# Mutating an antibody Fv against a putative DprA/Smf protein

The target was the putative Rossmann fold nucleotide-binding protein DprA/Smf from Eubacteriales.

Target sequence: MRVIVCGGRDFQDKDFCFRKLDEIISPLKNIEIVSGNAKGADAFGEEYALKKGLKLSVFKADWKKYGRAAGPIRNREMYHYALEDHPMIIAFWDGVSKGTKNMIDVASKNGADIHIVKI

Starting Fv, numbered sequentially along each chain: VH: QVQLVQSGAEVKKPGSSVKVSCKASGGTISAPSVSWVRQAPGQGLEYLGWINSNFGETKYNEKFKGRVTITADKSTSTAYMELSSLRSEDTAVYYCARIYKHLDIGAISIGYWGQGTMVTVSS VL: DVVMTQSPLSLPVTLGQPASISCRSSQSLEDSHGTSFLYWFQQRPGQSPRRLIYKNSRRDSGVPDRFSGSGSGTDFTLKISRVEAEDVGVYYCMQSLQDPPTFGQGTKLEIK

Co-folded model of the target and the binder:
Amino acid sequence: MRVIVCGGRDFQDKDFCFRKLDEIISPLKNIEIVSGNAKGADAFGEEYALKKGLKLSVFKADWKKYGRAAGPIRNREMYHYALEDHPMIIAFWDGVSKGTKNMIDVASKNGADIHIVKI
Amino acid sequence: QVQLVQSGAEVKKPGSSVKVSCKASGGTISAPSVSWVRQAPGQGLEYLGWINSNFGETKYNEKFKGRVTITADKSTSTAYMELSSLRSEDTAVYYCARIYKHLDIGAISIGYWGQGTMVTVSS
Amino acid sequence: DVVMTQSPLSLPVTLGQPASISCRSSQSLEDSHGTSFLYWFQQRPGQSPRRLIYKNSRRDSGVPDRFSGSGSGTDFTLKISRVEAEDVGVYYCMQSLQDPPTFGQGTKLEIK
């Protein structure tokens, strides 16, 4: 199972993030965390994977090559990677972050399992 | 962990209809996006159609020309395939299989399969 | 519809020997990014199909490394480096680049 952990870069509550990840992920088996390497929830997802000994795949946006399109391109690459092994999205979303909305919209249109955690 | 569990075998008369269920269990609670594929005895695999359960979007193989209807119920995590105007040629094992839609080109990835449902059409 | 042609249709193999299954499509299975939408399924006797390989060369989780997929364009190959008794069954290739998805006829692998 490939789990994308995403959220706004300004999300700072690591303890809350880890509690929610534990609630959603702990009953599941064969977990890989997929991270976009942004600040906030992405970084917390990476730390969670390291602490729990989970497989981790990291997708960095290439801002030099793609400019403003780098985030959406990276999110798309993440989804195409995740889709082949039971994709799940856990999004820590304030209702306004556009990058997080992009990941949610991508996943929704393509039938992935989505957990939106209000922040 | 996640499984697709299908309804039991059915015996039908020509001209009737059959409705096969496919329930996602284990793991996530979302209604499954699935394709339906059949296999006549001793034959290969034949695609029927798919549903994106989040939006109710469906796509059908033109070969079946409105005889097939695919639906989903998100509250029960169950997809359904109904085949009408049954003929003896429709005797087959019917499989549901989990799908994920590719963003660029509308292509699908077919993943894991249900156990199959035998449908026998005989007079 | 894209026609998928498998060869051979029957494949008797001695245990421990390699096996190779060919799949040819009537049109290219590559998208503009070079990704091949070619999949391999195994159907053991009395069981539903199981995916072995996705996007030409990627093994599914839990699939032994003796299985490998290769090829490009219209010509694809599934290889088993050393056949084991549990490998008996029918192998199908499938394309999903063009609608509808279509399957090869199947290759029945048997131990001789």
């Amino acid at each position: 199972m490939r789990v994308i952990v995403c959220g706004g870069r300004d999300f700072q509550d690591k303890d809350f993030c880890f509690r929610k990840l534990d609630e959603i992920i702990s009953p599941l088996k064969n977990i890989e965390i997929v991270s976009g390497n942004a600040k906030g929830a992405d970084a917390f997802g990476e730390e969670y994977a390291l602490k729990k000994g989970l497989k981790l795949s990291v997708f960095k946006a290439d801002w030099k090559k793609y400019g403003r399109a780098a985030g959406p391109i990276r999110n798309r690459e993440m989804y195409h990677y995740a889709l082949e092994d039971h994709p799940m999205i856990i999004a820590f979303w304030d209702g306004v972050s556009k990058g997080t909305k992009n990941m949610i919209d991508v996943a929704s249109k393509n039938g992935a399992d989505i957990h939106i955690v209000k922040i | 962990q996640v499984q697709l569990v299908q309804s039991g075998a059915e015996v039908k008369k020509p001209g009737s209809s059959v409705k096969v269920s496919c329930k996602a269990s284990g793991g996530t609670i979302s209604a499954p996006s699935v394709s339906w594929v059949r296999q006549a005895p001793g034959q290969g695999l034949e695609y029927l159609g798919w549903i994106n359960s989040n939006f109710g979007e469906t796509k059908y193989n033109e070969k079946f020309k409105g005889r097939v209807t695919i639906t989903a119920d998100k509250s029960t995590s169950t997809a359904y395939m109904e085949l009408s105007s049954l003929r003896s040629e429709d005797t087959a094992v019917y499989y549901c299989a989990r799908i994920y839609k590719h963003l660029d080109i509308g292509a699908i990835s077919i993943g894991y399969w249900g156990q199959g449902t035998m449908v026998t059409v005989s007079s | 519809d894209v026609v998928m042609t498998q060869s051979p249709l029957s494949l008797p193999v001695t245990l421990g020997q390699p096996a190779s299954i060919s799949c040819r499509s009537s049109q290219s299975l590559e998208d503009s990014h070079g990704t091949s939408f070619l999949y391999w399924f195994q159907q053991r006797p009395g069981q539903s199909p199981r995916r072995l390989i996705y996007k030409n060369s990627r093994r599914d989780s839990g699939v032994p490394d003796r299985f490998s997929g290769s090829g490009s364009g219209t010509d694809f190959t599934l290889k088993i480096s050393r056949v084991e008794a549990e490998d008996v069954g029918v192998y199908y290739c499938m394309q999903s680049l063009q609608d509808p998805p279509t399957f090869g006829q199947g290759t029945k692998l048997e131990i001789k």

All structures and outcomes here were computed, not measured.

## VH Phe55Ile

The VH Phe55Ile design was predicted to bind about as strongly as its parent, the starting Fv. In CDR-H2, the ring had rested against target Ser108 and Lys109, which isoleucine only grazed. VH Gln1 also lost its contacts with target Leu28 and Lys29, so neither patch seemed essential. The parent stayed.

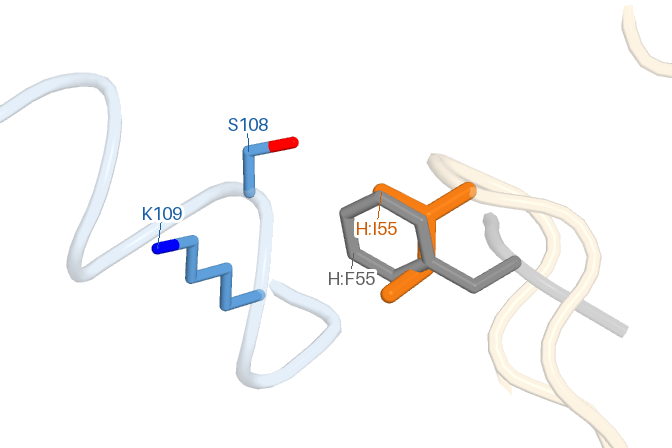
VH Phe55Ile, with the old side chain in gray, the new one in orange, and target Ser108 and Lys109 in blue. Only one of the repeated predictions is pictured each time, with dashes for its possible hydrogen bonds; the text counts only contacts that most of the models share.

## VL Asp60Phe

VL Asp60Phe was modelled as roughly affinity-neutral and was not kept. Both residues only brushed target Glu84 from CDR-L2. Gains elsewhere, including a hydrogen bond from VL Tyr39 to that glutamate, may have offset losses such as the bond from VH Thr28 to target Asp113.

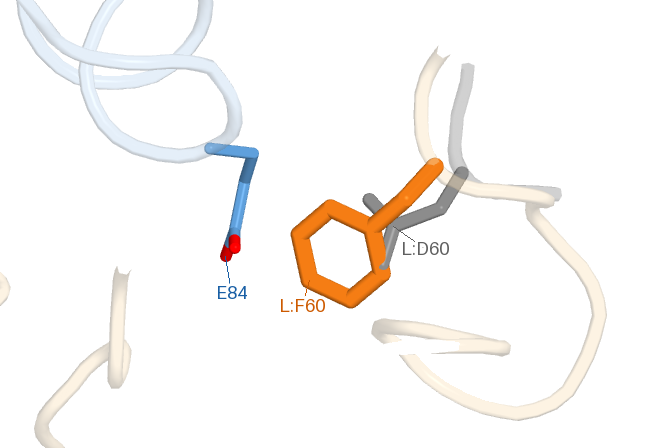
VL Asp60Phe beside target Glu84.

## VL Tyr54Phe

For VL Tyr54Phe, the prediction was a loss of affinity, so tyrosine stayed. This framework ring lay against target Glu84 with or without its hydroxyl, leaving no clear local explanation. Farther away, VH Thr28 lost its hydrogen bond to target Asp113, but that had also happened in the neutral Asp60Phe design.

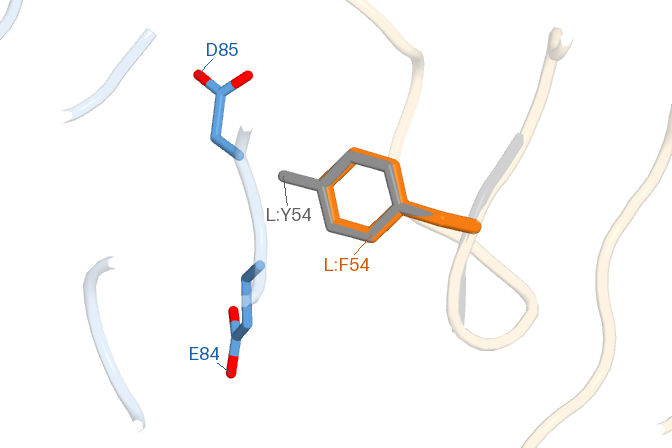
VL Tyr54Phe near target Glu84 and Asp85, with the parent laid onto the new pose.

## VH Lys101Met

The VH Lys101Met design was predicted to bind less strongly than the parent and was dropped. The CDR-H3 lysine had packed against target Asn110, whereas methionine only skimmed it and target Leu83. Nearby, VH Leu103 traded contacts with target Arg76 and Tyr79 for one with Lys109, suggesting that the original lysine helped seat the loop.

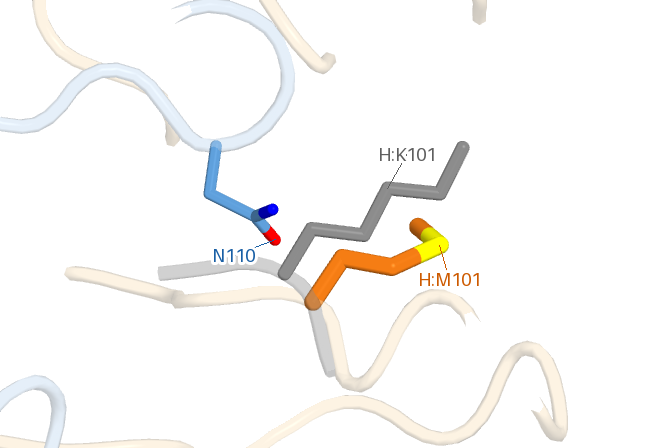
VH Lys101Met beside target Asn110.

## VH Ser109Gly

VH Ser109Gly was computed to reduce affinity, so serine remained. Its hydroxyl had hydrogen-bonded from CDR-H3 to target Glu84. Glycine lacks that group and makes a loop more flexible. Either could have mattered, but the new pose was too uncertain to tell.

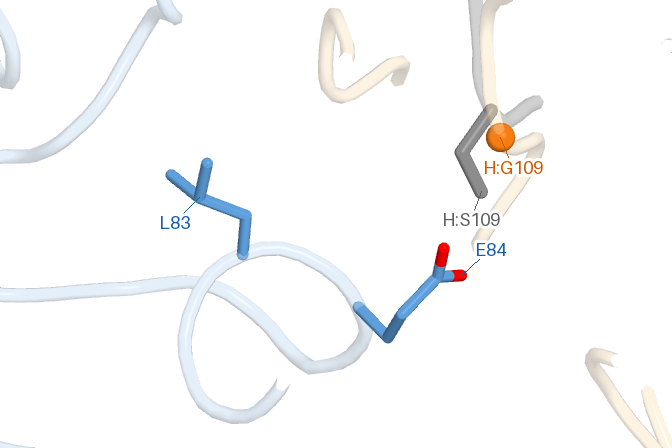
VH Ser109Gly with target Leu83 and Glu84.

## VH Tyr100Phe

The predicted outcome for VH Tyr100Phe was essentially no change in affinity, and the parent was retained. Phenylalanine preserved this CDR-H3 position's packing against target Leu83 and Pro87 and added Gly111 and Ala112. The hydroxyl appeared dispensable on this largely nonpolar patch.

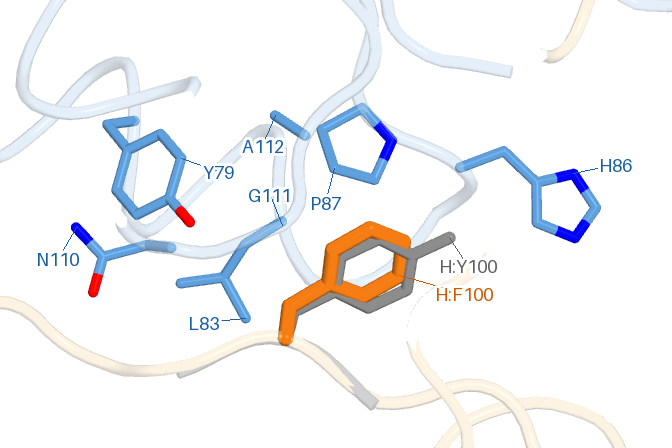
VH Tyr100Phe among target residues including Leu83, Pro87, Gly111 and Ala112.

## VH Tyr100Arg

The VH Tyr100Arg design was expected to bind more weakly than the parent and was set aside. Arginine still reached target Leu83 and Pro87, but losses elsewhere included the packing of neighbouring VH Lys101 against target Asn110. A flexible, charged side chain was probably a poor substitute for an aromatic ring here.

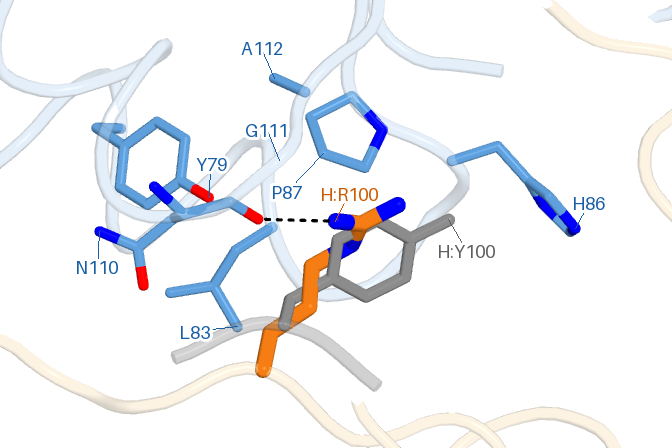
VH Tyr100Arg among target residues including Leu83, Pro87 and Asn110.

## VH Asp104Ser

In the modelled complex, VH Asp104Ser was about neutral for affinity and was not adopted. A salt bridge from CDR-H3 to target Arg76 became a hydrogen bond, suggesting that the negative charge offered little beyond an ordinary polar contact.

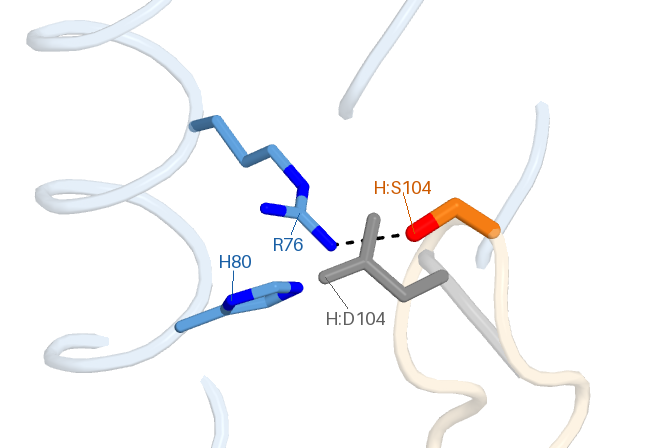
VH Asp104Ser with target Arg76 and His80.

## VL Asp60His

For VL Asp60His, predicted affinity was about unchanged, so aspartate stayed. Histidine kept the glancing contact with target Glu84 and added another with Asp85. As with phenylalanine here, VH Tyr100 and Lys101 picked up contacts without evident benefit. Position 60 looked peripheral and tolerant.

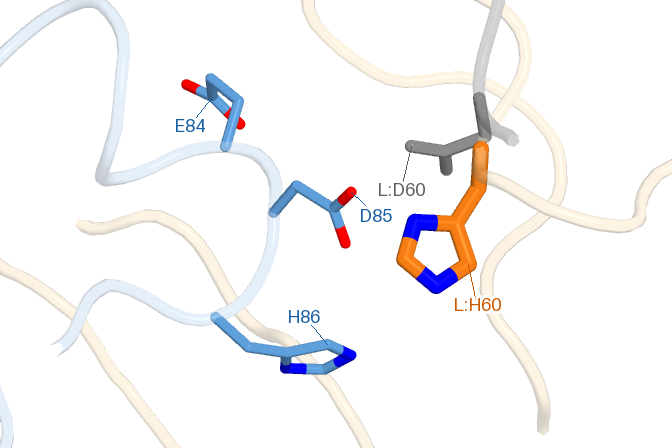
VL Asp60His near target Glu84, Asp85 and His86.

## VH His102Thr

The VH His102Thr design was predicted to bind less tightly than the parent and was discarded. This CDR-H3 histidine had lain against His80 and Leu83 on a target helix. A short, branched threonine may not have spanned both, though there was no reliable pose to check.

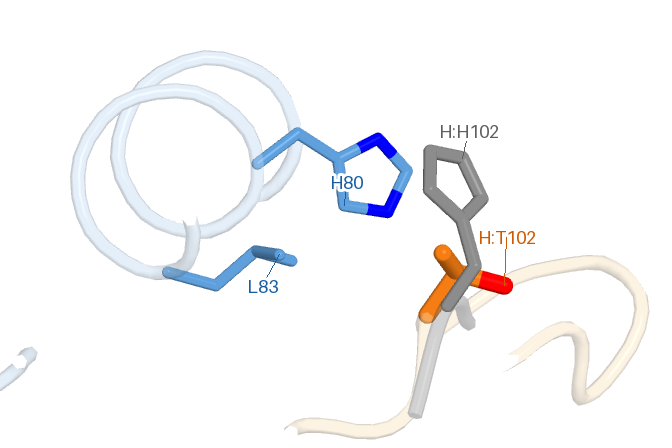
VH His102Thr with target His80 and Leu83.

## VH Asp104Lys

VH Asp104Lys was computed to be roughly affinity-neutral and was not carried forward. The salt bridge gave way to a lysine packed against target Arg76, bringing like charges close, while VH Leu103 lost packing with target Tyr79 and His80. The contacts did not explain why this was tolerated, but together with the serine design it argued that charge at 104 mattered little.

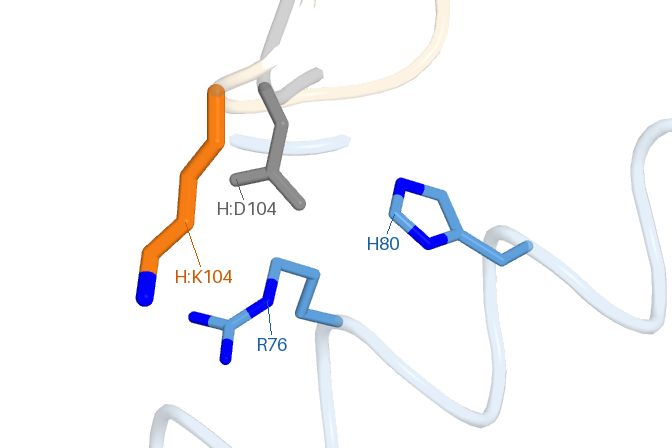
VH Asp104Lys with target Arg76 and His80.

## VH Tyr100Glu

For VH Tyr100Glu, the prediction was a large loss of affinity, and tyrosine stayed. The new pose was unreliable, but a carboxylate would plausibly pay heavily to shed water where the ring had covered target Leu83 and Pro87. That reading fitted the series: phenylalanine was tolerated, and neither charged residue was.

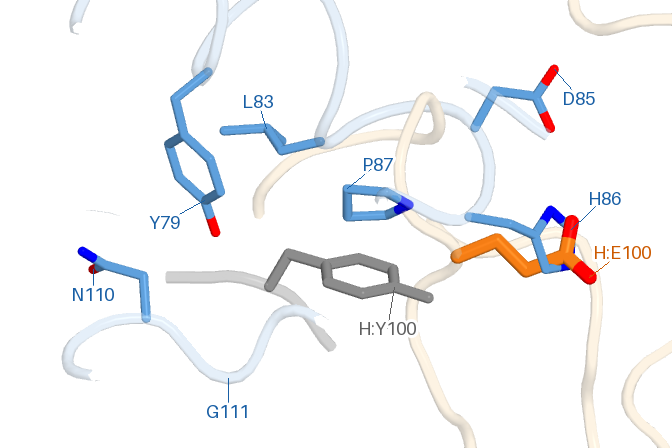
VH Tyr100Glu laid onto the parent's pose, near target residues including Leu83, Asp85 and Pro87.

## VL His33Phe

The VL His33Phe design was predicted to bind more strongly and became the new parent. Both rings made only marginal contact with target Arg76 from CDR-L1. Elsewhere, VH Gln1 and Lys101 lost packing against target Leu28 and Asn110, respectively, so the contacts did not account for the gain.

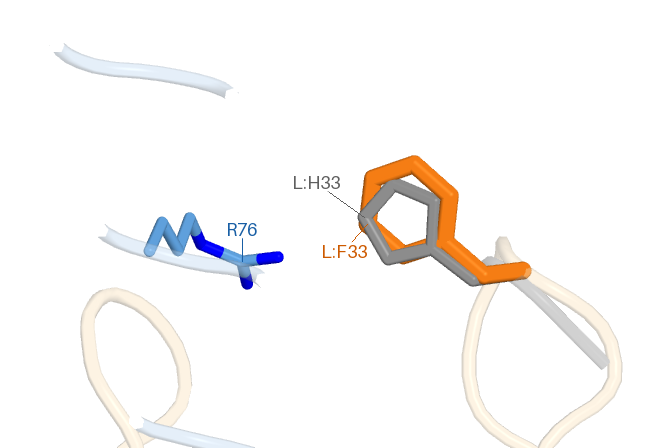
VL His33Phe beside target Arg76.

## VL Phe33Tyr

VL Phe33Tyr was modelled as about affinity-neutral against the new parent, so phenylalanine was kept. Tyrosine packed against target Arg76, which phenylalanine had only grazed. Aromatic rings often pair well with arginine, but the fuller contact came alongside loss of the hydrogen bond from VH Thr28 to target Asp113.

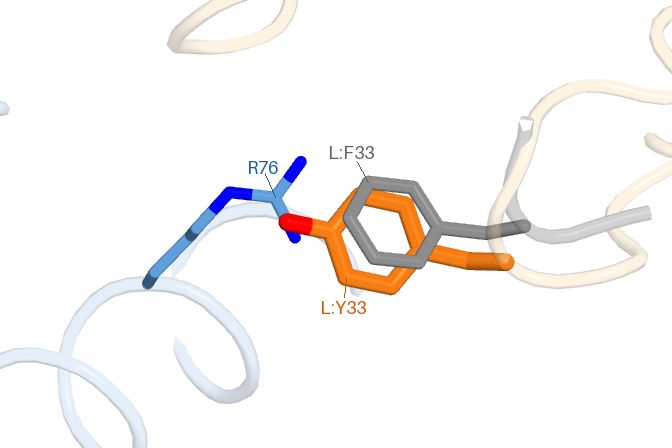
VL Phe33Tyr beside target Arg76.

## VH Ser33Met

The predicted outcome for VH Ser33Met was a gain of affinity, and it joined VL His33Phe in the parent. The small CDR-H1 serine had hardly reached target Asn110 and Gly111, while methionine packed against both, probably filling spare room.

Other contacts along the loop changed too, and may have contributed. VH Ile29 met target Met1, and VH Thr28 exchanged its hydrogen bond to target Asp113 for one to the target's Ile24 backbone and another from its own backbone to target His115.

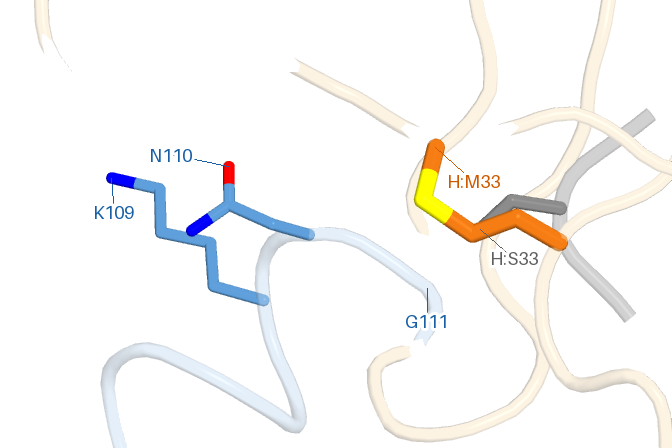
VH Ser33Met with target Lys109, Asn110 and Gly111.

## VH Thr28Ile

The VH Thr28Ile design was predicted to bind more strongly than the parent and was kept. Isoleucine preserved this CDR-H1 position's packing against target Ile24 and His115 but lost the hydrogen bonds to them. It is beta-branched like threonine, yet larger and nonpolar, so hydrophobic burial beside Ile24 may have outweighed those bonds.

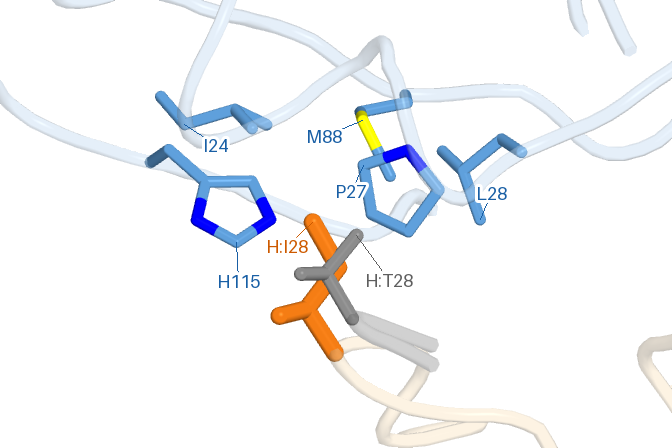
VH Thr28Ile among target residues including Ile24, Leu28, Met88 and His115.

## VL His33Phe, VH Ser33Met and VH Thr28Ile together

The best design carried these three mutations and was predicted to bind far better than the starting Fv. Its interface was modelled with moderate confidence.

Final sequence: VH: QVQLVQSGAEVKKPGSSVKVSCKASGGIISAPMVSWVRQAPGQGLEYLGWINSNFGETKYNEKFKGRVTITADKSTSTAYMELSSLRSEDTAVYYCARIYKHLDIGAISIGYWGQGTMVTVSS VL: DVVMTQSPLSLPVTLGQPASISCRSSQSLEDSFGTSFLYWFQQRPGQSPRRLIYKNSRRDSGVPDRFSGSGSGTDFTLKISRVEAEDVGVYYCMQSLQDPPTFGQGTKLEIK

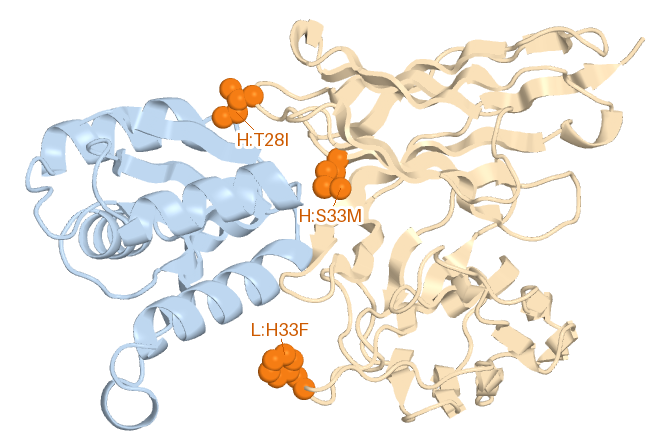
The whole final complex, with the target in pale blue, the binder in pale orange and the mutated side chains as orange spheres.

## What this target wanted from a binder

In CDR-H3, the predictions favored an uncharged aromatic at VH 100 against target Leu83 and Pro87. They also favored keeping VH Lys101 against target Asn110 and VH His102 against target His80 and Leu83. VH Ser109 was preferred over glycine, probably for its hydrogen bond to target Glu84, and VL Tyr54 over phenylalanine beside the same residue. The salt bridges from VL Arg51 and Lys55 to that glutamate went untested, as did the packing of VH Leu103.

In CDR-H1, the predictions favored larger nonpolar side chains: methionine at VH 33 over target Asn110 and Gly111 and, with that in place, isoleucine at VH 28 against target Ile24 and His115. At VL 33, phenylalanine beat histidine for unclear reasons, and tyrosine did about as well.

The mutations tried at VH 55, VH 104 and VL 60 made little predicted difference. The changes to avoid were shrinking VH His102 or Ser109, swapping VH Lys101 for methionine, removing the VL Tyr54 hydroxyl, and putting a charge at VH 100, above all a negative one.